# Side-chain requirements of a minibinder against Imm1

The binding site on the bacterial immunity protein Imm1 poses a mixed chemical problem. Its strands present aromatic and aliphatic side chains alongside charged and polar groups, so a partner must cover nonpolar surface without depriving those groups of hydrogen bonds. The partner examined here is a 70-residue minibinder. All structures and binding effects described below are computed predictions, not experimental measurements.

Target sequence: MEIVLDEWMGIRCQERIFNISSEAELLSILEKLDTNKHTLANLSTGNSYLMVVGGNGKYVVTGEENDVLFNLTLETAPSPLVKLNAGGQYGLFEAKYIIHRELAFRCAAEYFKLGHIPATDPDFNWERID

Starting binder sequence: NLREEAERLRREAEEKAREIIRKKGLDAMPVIRVRFDPERDRWQVVIYFFSRERGGLLRRYKAFYPRRYQ

This is the structural model for those sequences.
């Protein structure tokens, strides 16, 4: 499976490409997300991708499969917006989009295992955007 | 070289993102990926539009460009 990780050097960005064959390699790459040098990891296969944005215990997880966009969410709660570095820019995100490390990495591991978005898995709550 | 071409395409995508935001009235933060596809010998540029107010991914824009040999 191909994983792409952004790498920032000031205002310049390049993408680092990894070809992985194990969950351990996947998790090692996701651990590099630090909201600074590395802010975005994109996992891709076939007609789908899963994108993990952020780092340091706070992540936004999005994807696309067959032209349907997906946002991983928690159950709704009104809350202060959370600031997170997304692809080299700070954005403000509702708390329902801020995924803690365990859930974000488990979702990515499931995507890696299945080769597609686990859209029907009851462990994951997906917002669909058509 | 490919690095310089990627940087140019990223800047062009930033301009394109501002155009899309203005034209469609989006309140969005664009996140840009630039990727070279060696199998097709072409660039893929993707712009992800996240809501500035809520943070969720709203839409994306995709474009393809031939490799420039300069």
């Amino acid at each position: 499976m191909e994983i792409v990780l952004d790498e920032w050097m000031g205002i310049r960005c390049q993408e680092r490409i990894f070809n992985i064959s194990s969950e351990a390699e996947l998790l090692s790459i996701l651990e590099k997300l630090d909201t600074n040098k590395h802010t975005l990891a994109n996992l891709s296969t076939g007609n789908s991708y899963l994108m993990v944005v952020g780092g340091n215990g706070k992540y936004v997880v999005t994807g696309e499969e067959n032209d349907v966009l997906f946002n991983l969410t928690l159950e709704t709660a009104p809350s202060p917006l959370v600031k997170l570095n997304a692809g080299g820019q700070y954005g403000l995100f509702e708390a329902k989009y801020i995924i803690h490390r365990e859930l974000a990495f488990r979702c990515a591991a499931e995507y890696f295992k299945l080769g597609h978005i686990p859209a029907t898995d009851p462990d994951f709550n997906w917002e669909r955007i058509d | 070289n490919l690095r310089e071409e990627a940087e140019r395409l990223r800047r062009e995508a930033e301009e394109k993102a501002r155009e899309i935001i203005r034209k469609k009235g989006l309140d969005a933060m664009p996140v840009i990926r630039v990727r070279f596809d060696p199998e097709r010998d072409r660039w893929q540029v993707v712009i992800y539009f996240f809501s500035r107010e809520r943070g969720g991914l709203l839409r994306r824009y995709k474009a393809f460009y031939p490799r420039r040999y300069q």

In the starting model, the binder's first helix lies against target Arg12 and Cys13, while its first strand reaches target Glu2, Glu15, Ala86 and Gln89. Its second strand covers target Tyr49, Met51 and Phe93, and the following loop meets target Leu69, Asn71 and Glu94. Each trial alters the best binder so far, called the parent sequence, and is judged against it.

## 1. Position 56

Glutamate in place of Gly56 gives a predicted loss. This loop glycine only grazes target Asn71 and Tyr97, and the variant cannot be placed reliably on the target. The loop may need glycine's small size or backbone freedom, so glycine stays.

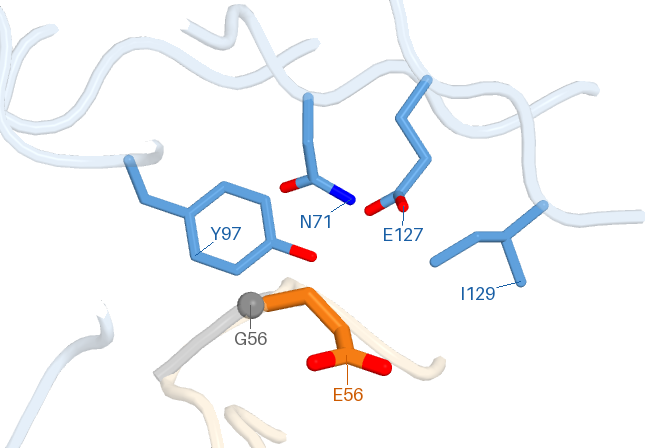
Glutamate in place of Gly56, with the old residue in gray, the new side chain in orange, and target Asn71, Tyr97, Glu127 and Ile129 in blue. These views use one predicted model apiece and draw its polar contacts as dashes; the text goes by what most predictions agree on, which may be fewer bonds.

## 2. Position 33

With lysine in place of Arg33, predicted binding is weaker. The arginine, on the first strand, forms a salt bridge with target Glu15 and rests against target Asn42, whereas the lysine variant yields no dependable complex. Positive charge alone apparently does not reproduce arginine's fit.

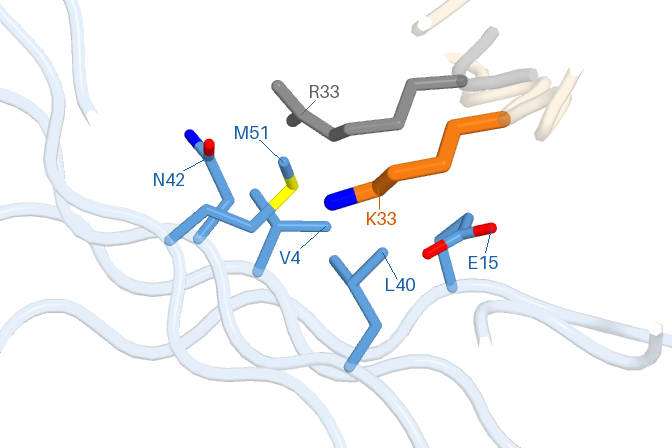
Lysine in place of Arg33, with target Val4, Glu15, Leu40, Asn42 and Met51.

## 3. Position 6

Asparagine in place of Ala6 scores above the parent sequence. Alanine, on the first helix, has no persistent target contact, while asparagine just reaches target Cys13. The longer polar side chain may help at this edge, although so faint a contact explains little. Asn6 is carried forward.

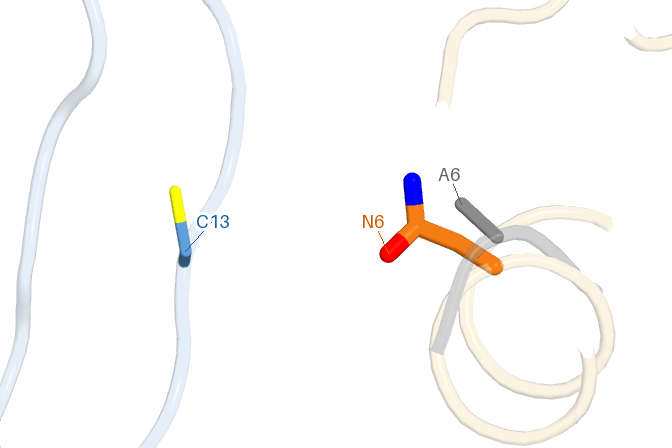
Asparagine in place of Ala6, with target Cys13.

## 4. Position 33

Serine in place of Arg33 leaves predicted binding about the same. Arginine's salt bridge to target Glu15 and its packing against target Glu15, Leu40 and Asn42 give way to a serine hydrogen bond with that glutamate. The binder's Val34 backbone now also bonds to target Glu15, and binder Tyr48 to target Asn42, while binder Phe50 leaves target Thr62. The new hydrogen bonds plausibly offset the lost contacts. The parent sequence keeps arginine.

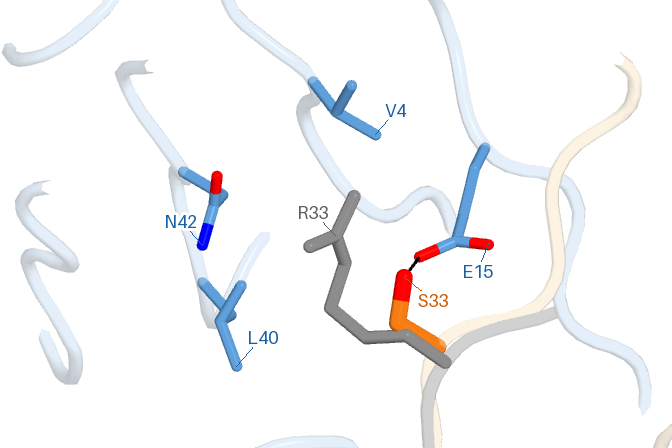
Serine in place of Arg33, with target Val4, Glu15, Leu40 and Asn42.

## 5. Position 30

The variant with glutamine in place of Pro30 is predicted to bind more weakly. A backbone hydrogen bond between this first-strand position and target Gln89 dwindles to a glancing contact, and binder Arg54 loses its salt bridge to target Glu94. Proline's ring may hold the backbone in a suitable shape. New packing by binder Arg33 and Arg60 does not appear to compensate, and proline remains.

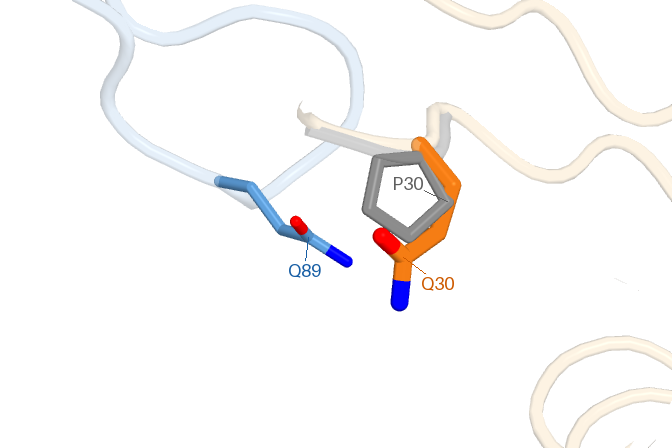
Glutamine in place of Pro30, with target Gln89.

## 6. Position 57

Phenylalanine in place of Leu57 scores below the parent sequence and is set aside. Either loop residue lies against target Thr62 and Leu69 and makes a backbone hydrogen bond to target Asn71. The contacts do not explain the difference, though a rigid ring may fit less comfortably than a branched aliphatic chain.

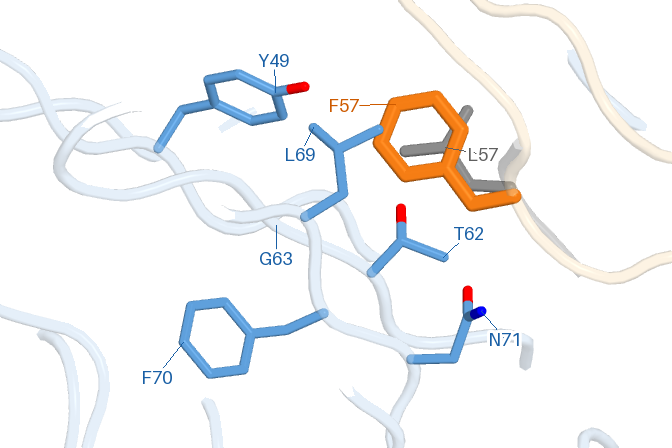
Phenylalanine in place of Leu57, with target residues including Thr62, Leu69 and Asn71.

## 7. Position 54

Tyrosine in place of Arg54 brings a predicted loss. This loop arginine pairs its backbone with that of target Glu94, packs against the same residue, and forms salt bridges with target Glu94 and Glu127, despite lying near target Lys96. Tyrosine preserves the backbone bond and packing and leans on target Tyr97, but the salt bridges disappear, as does the contact of binder Phe50 with target Thr62. The ring seems a poor exchange for these, and arginine stays.

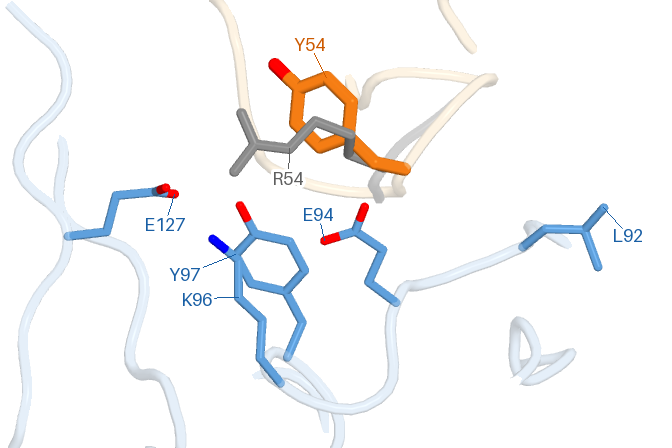
Tyrosine in place of Arg54, with target Leu92, Glu94, Lys96, Tyr97 and Glu127.

## 8. Positions 54 and 58

Threonine in place of Arg54, together with tryptophan in place of Leu58, scores about level with the parent sequence. Threonine gives up the salt bridges but retains the backbone bond and packing with target Glu94. On the third strand, tryptophan only brushes target Leu69 and Ile129, as leucine does. A positive charge at position 54 thus seems dispensable in this pairing, although one substitution could mask the other. Neither is adopted.

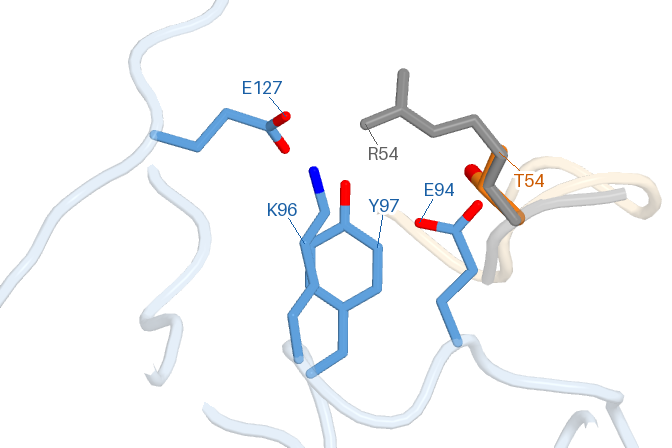
Threonine in place of Arg54, with target Glu94, Lys96, Tyr97 and Glu127.

## 9. Position 54

With glutamate in place of Arg54, predicted binding is weaker. The backbone bond and packing with target Glu94 survive, but the salt bridges are gone and a negative charge now sits beside that carboxylate. Repulsion, which neutral threonine avoids, is a likely cause. The parent sequence is unchanged.

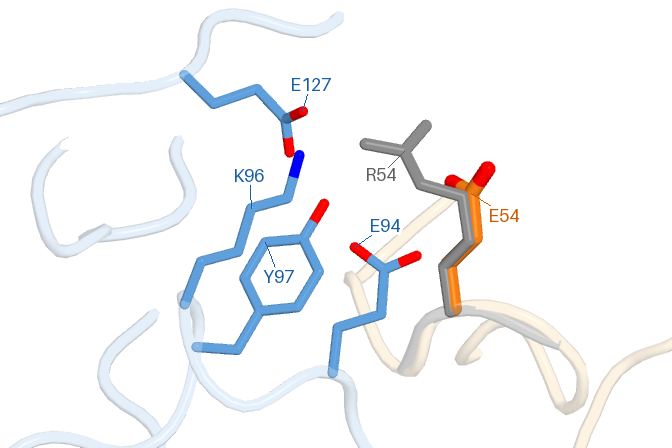
Glutamate in place of Arg54, with target Glu94, Lys96, Tyr97 and Glu127.

## 10. Positions 33 and 58

Serine in place of Arg33, combined with isoleucine in place of Leu58, gives a predicted gain. The hydrogen bonds of trial 4 return, linking binder Ser33 and Val34 to target Glu15, and binder Tyr48 to target Asn42. Because serine alone is neutral on the same parent sequence, the difference points to isoleucine, at least alongside serine. Its contacts with target Leu69 and Ile129 remain marginal, so the benefit may lie in the preference of β-branched residues for strands. Both substitutions are carried forward.

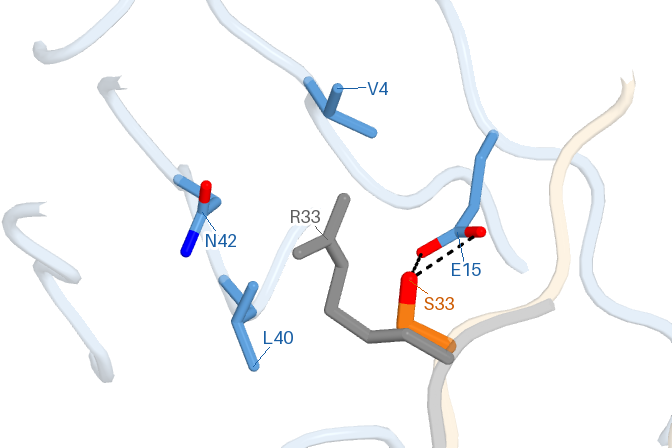
Serine in place of Arg33, with target Val4, Glu15, Leu40 and Asn42.

## 11. Positions 48 and 54

Tryptophan in place of Tyr48 and proline in place of Arg54 together produce a large predicted loss. On the second strand, tryptophan still covers target Tyr49 and Met51, but its hydrogen bond goes to target Tyr49 instead of Asn42. Proline, which has no amide hydrogen, loses the backbone bond to target Glu94 along with the salt bridges, and rests only on target Tyr97. This trial cannot separate the two effects, and neither substitution is kept.

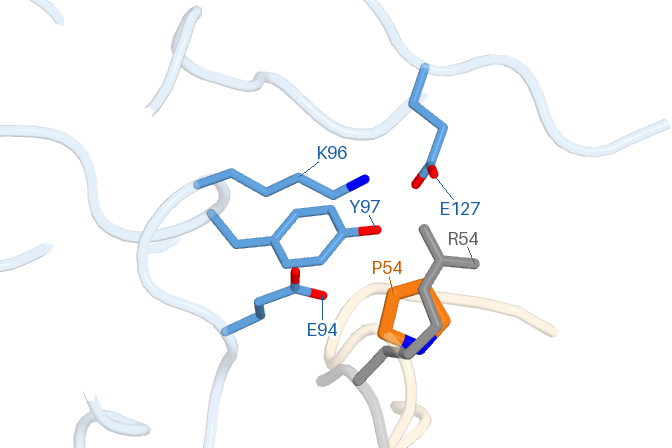
Proline in place of Arg54, with target Glu94, Lys96, Tyr97 and Glu127.

## 12. Positions 34 and 54

Arginine in place of Val34, with tyrosine in place of Arg54, scores far below the parent sequence. First-strand position 34 keeps its backbone bond to target Glu15, but neighbouring binder Ser33 loses its own bond there. Tyrosine again forfeits the salt bridges, and also the hydrogen bond that Arg54 now makes to target Tyr97. The drop exceeds that in trial 7, suggesting an added cost from Arg34, although the parent sequences differ. Both are set aside.

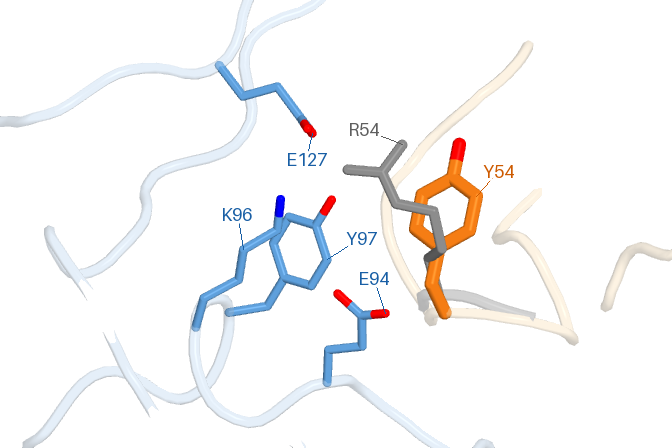
Tyrosine in place of Arg54, with target Glu94, Lys96, Tyr97 and Glu127.

## 13. Position 57

With alanine in place of Leu57, predicted binding is far weaker. No trustworthy bound arrangement emerges, but a methyl group presumably cannot fill the space that leucine occupies against target Thr62 and Leu69. Taken with the phenylalanine result, this suggests a narrow preference for size and shape. Leucine is retained.

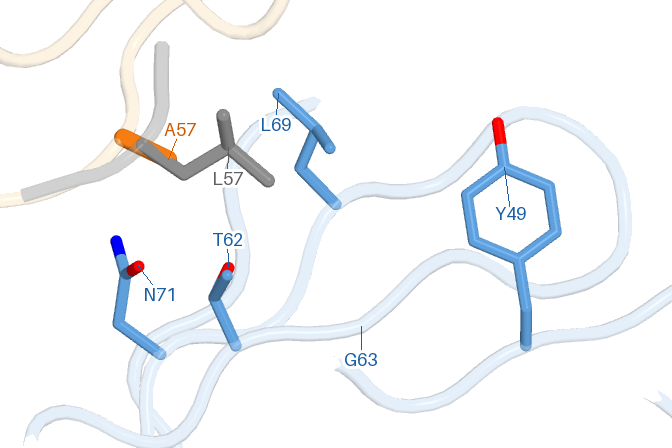
Alanine in place of Leu57, with target Tyr49, Thr62, Gly63, Leu69 and Asn71.

## 14. Position 54

A binder with leucine in place of Arg54 is predicted to bind far more weakly. Leucine merely skims target Glu94 and Tyr97, and all of arginine's polar contacts vanish, including the backbone bond. Since the tyrosine and glutamate single substitutions keep that bond and cost less, albeit on an earlier parent sequence, it may be an important anchor for the loop. Arginine stays.

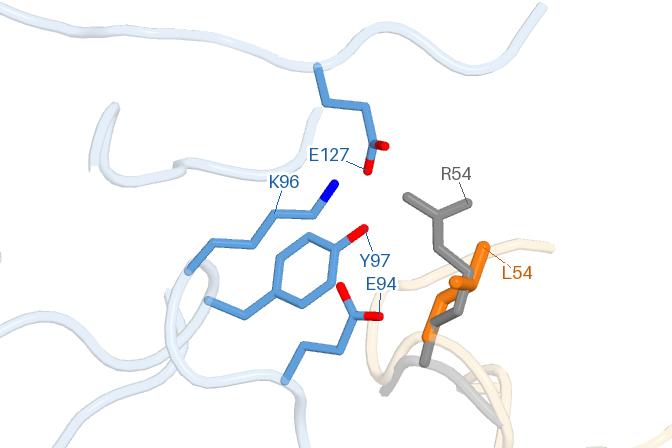
Leucine in place of Arg54, with target Glu94, Lys96, Tyr97 and Glu127.

## 15. Position 54

Proline in place of Arg54, now on its own, gives a large predicted loss and is not kept. It sits against target Glu94 and Tyr97 without the backbone bond or salt bridges, which supports the anchoring interpretation. Proline could therefore account for the outcome of trial 11, leaving the effect of tryptophan at position 48 unresolved.

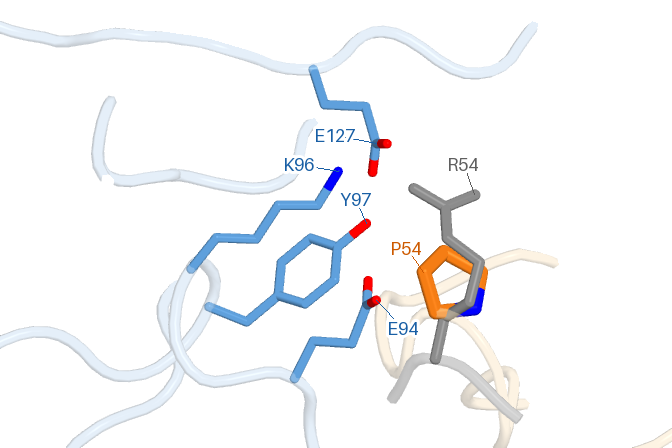
Proline in place of Arg54, with target Glu94, Lys96, Tyr97 and Glu127.

## 16. Position 3

With glutamate in place of Arg3, predicted binding is stronger. The first-helix arginine puts a positive charge near target Arg12, whereas glutamate forms a salt bridge with it, probably turning repulsion into attraction. Binder Asn6 also gains a hydrogen bond to the backbone of target Cys13, and binder Glu7 settles against target Arg12, although binder Val34 loses its bond to target Glu15. Glu3 joins the parent sequence.

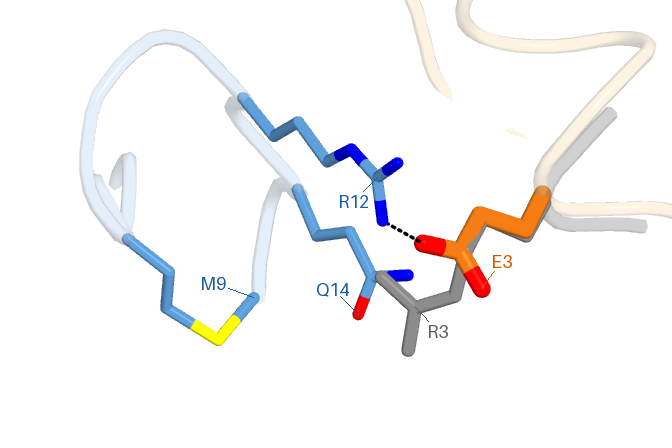
Glutamate in place of Arg3, with target Met9, Arg12 and Gln14.

## 17. Positions 46 and 51

The variant with aspartate in place of both Val46 and Ser51 is predicted to bind more tightly. Both lie on the second strand. Before and after, position 46 has no lasting target contact and position 51 only grazes target Leu92. Elsewhere, contacts are lost, including the salt bridge between binder Arg35 and target Glu2. The contacts thus leave the gain unexplained, and neither aspartate can be credited separately. Both are retained.

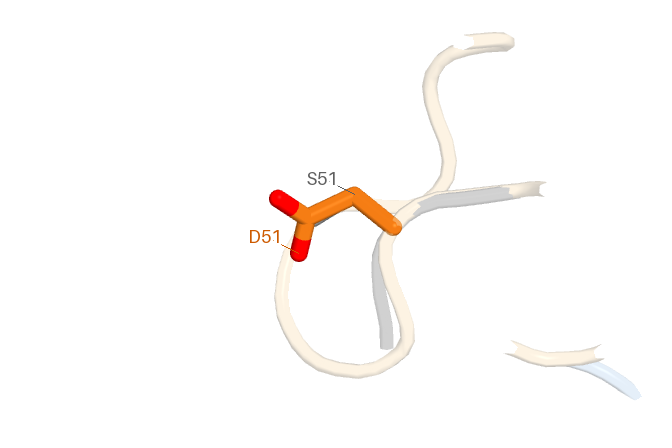
Aspartate in place of Ser51, with no target residue near enough to be drawn.

## What the predictions favor

The best design overall is that of trial 17, which scores far above the start and has a confidently modelled interface. It carries Glu3, Asn6, Ser33, Asp46, Asp51 and Ile58.

Final binder sequence: NLEEENERLRREAEEKAREIIRKKGLDAMPVISVRFDPERDRWQVDIYFFDRERGGLIRRYKAFYPRRYQ

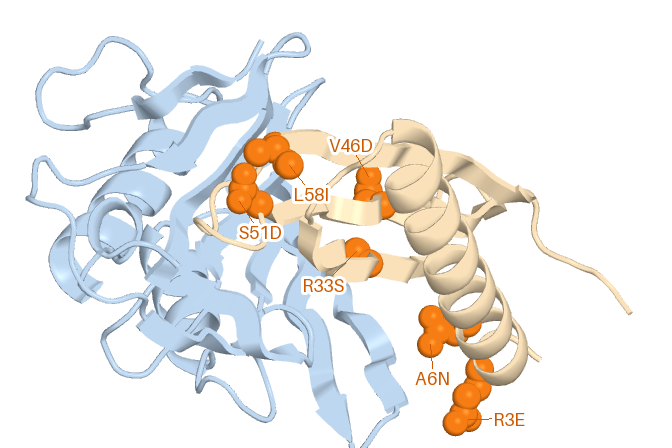
The final complex, with the target in pale blue, the binder in pale orange, and side chains that differ from the start as orange spheres.

The predictions favor a binder that covers the target's nonpolar surface with closely fitted side chains. Binder Tyr48 and Phe50 lay aromatic rings over target Tyr49, Met51 and Phe93, while binder Met29 and Val31 cover target Ala86, Gln89 and Gly91. Against target Thr62 and Leu69, position 57 does best with a medium aliphatic side chain, leucine.

Around this packing, the models favor backbone hydrogen bonds, notably between binder Pro30 and target Gln89 and between binder position 54 and target Glu94. Arginine is the best-supported residue at 54, although its salt bridges are not evident in the final model and threonine is tolerated alongside Trp58. Position 33 can meet target Glu15 with arginine or serine, and serine paired with isoleucine at 58 is preferred. On the helix, acidic residues at 3 and 7 suit the vicinity of target Arg12, with Glu7 providing the final salt bridge, and asparagine at 6 reaches target Cys13. Binder Arg60 complements target Glu64.

The predictions weigh most heavily against proline or leucine at binder position 54 and alanine at 57. They also disfavor tyrosine or glutamate at 54, phenylalanine at 57, glutamine at 30, lysine at 33, and glutamate in place of the loop's Gly56.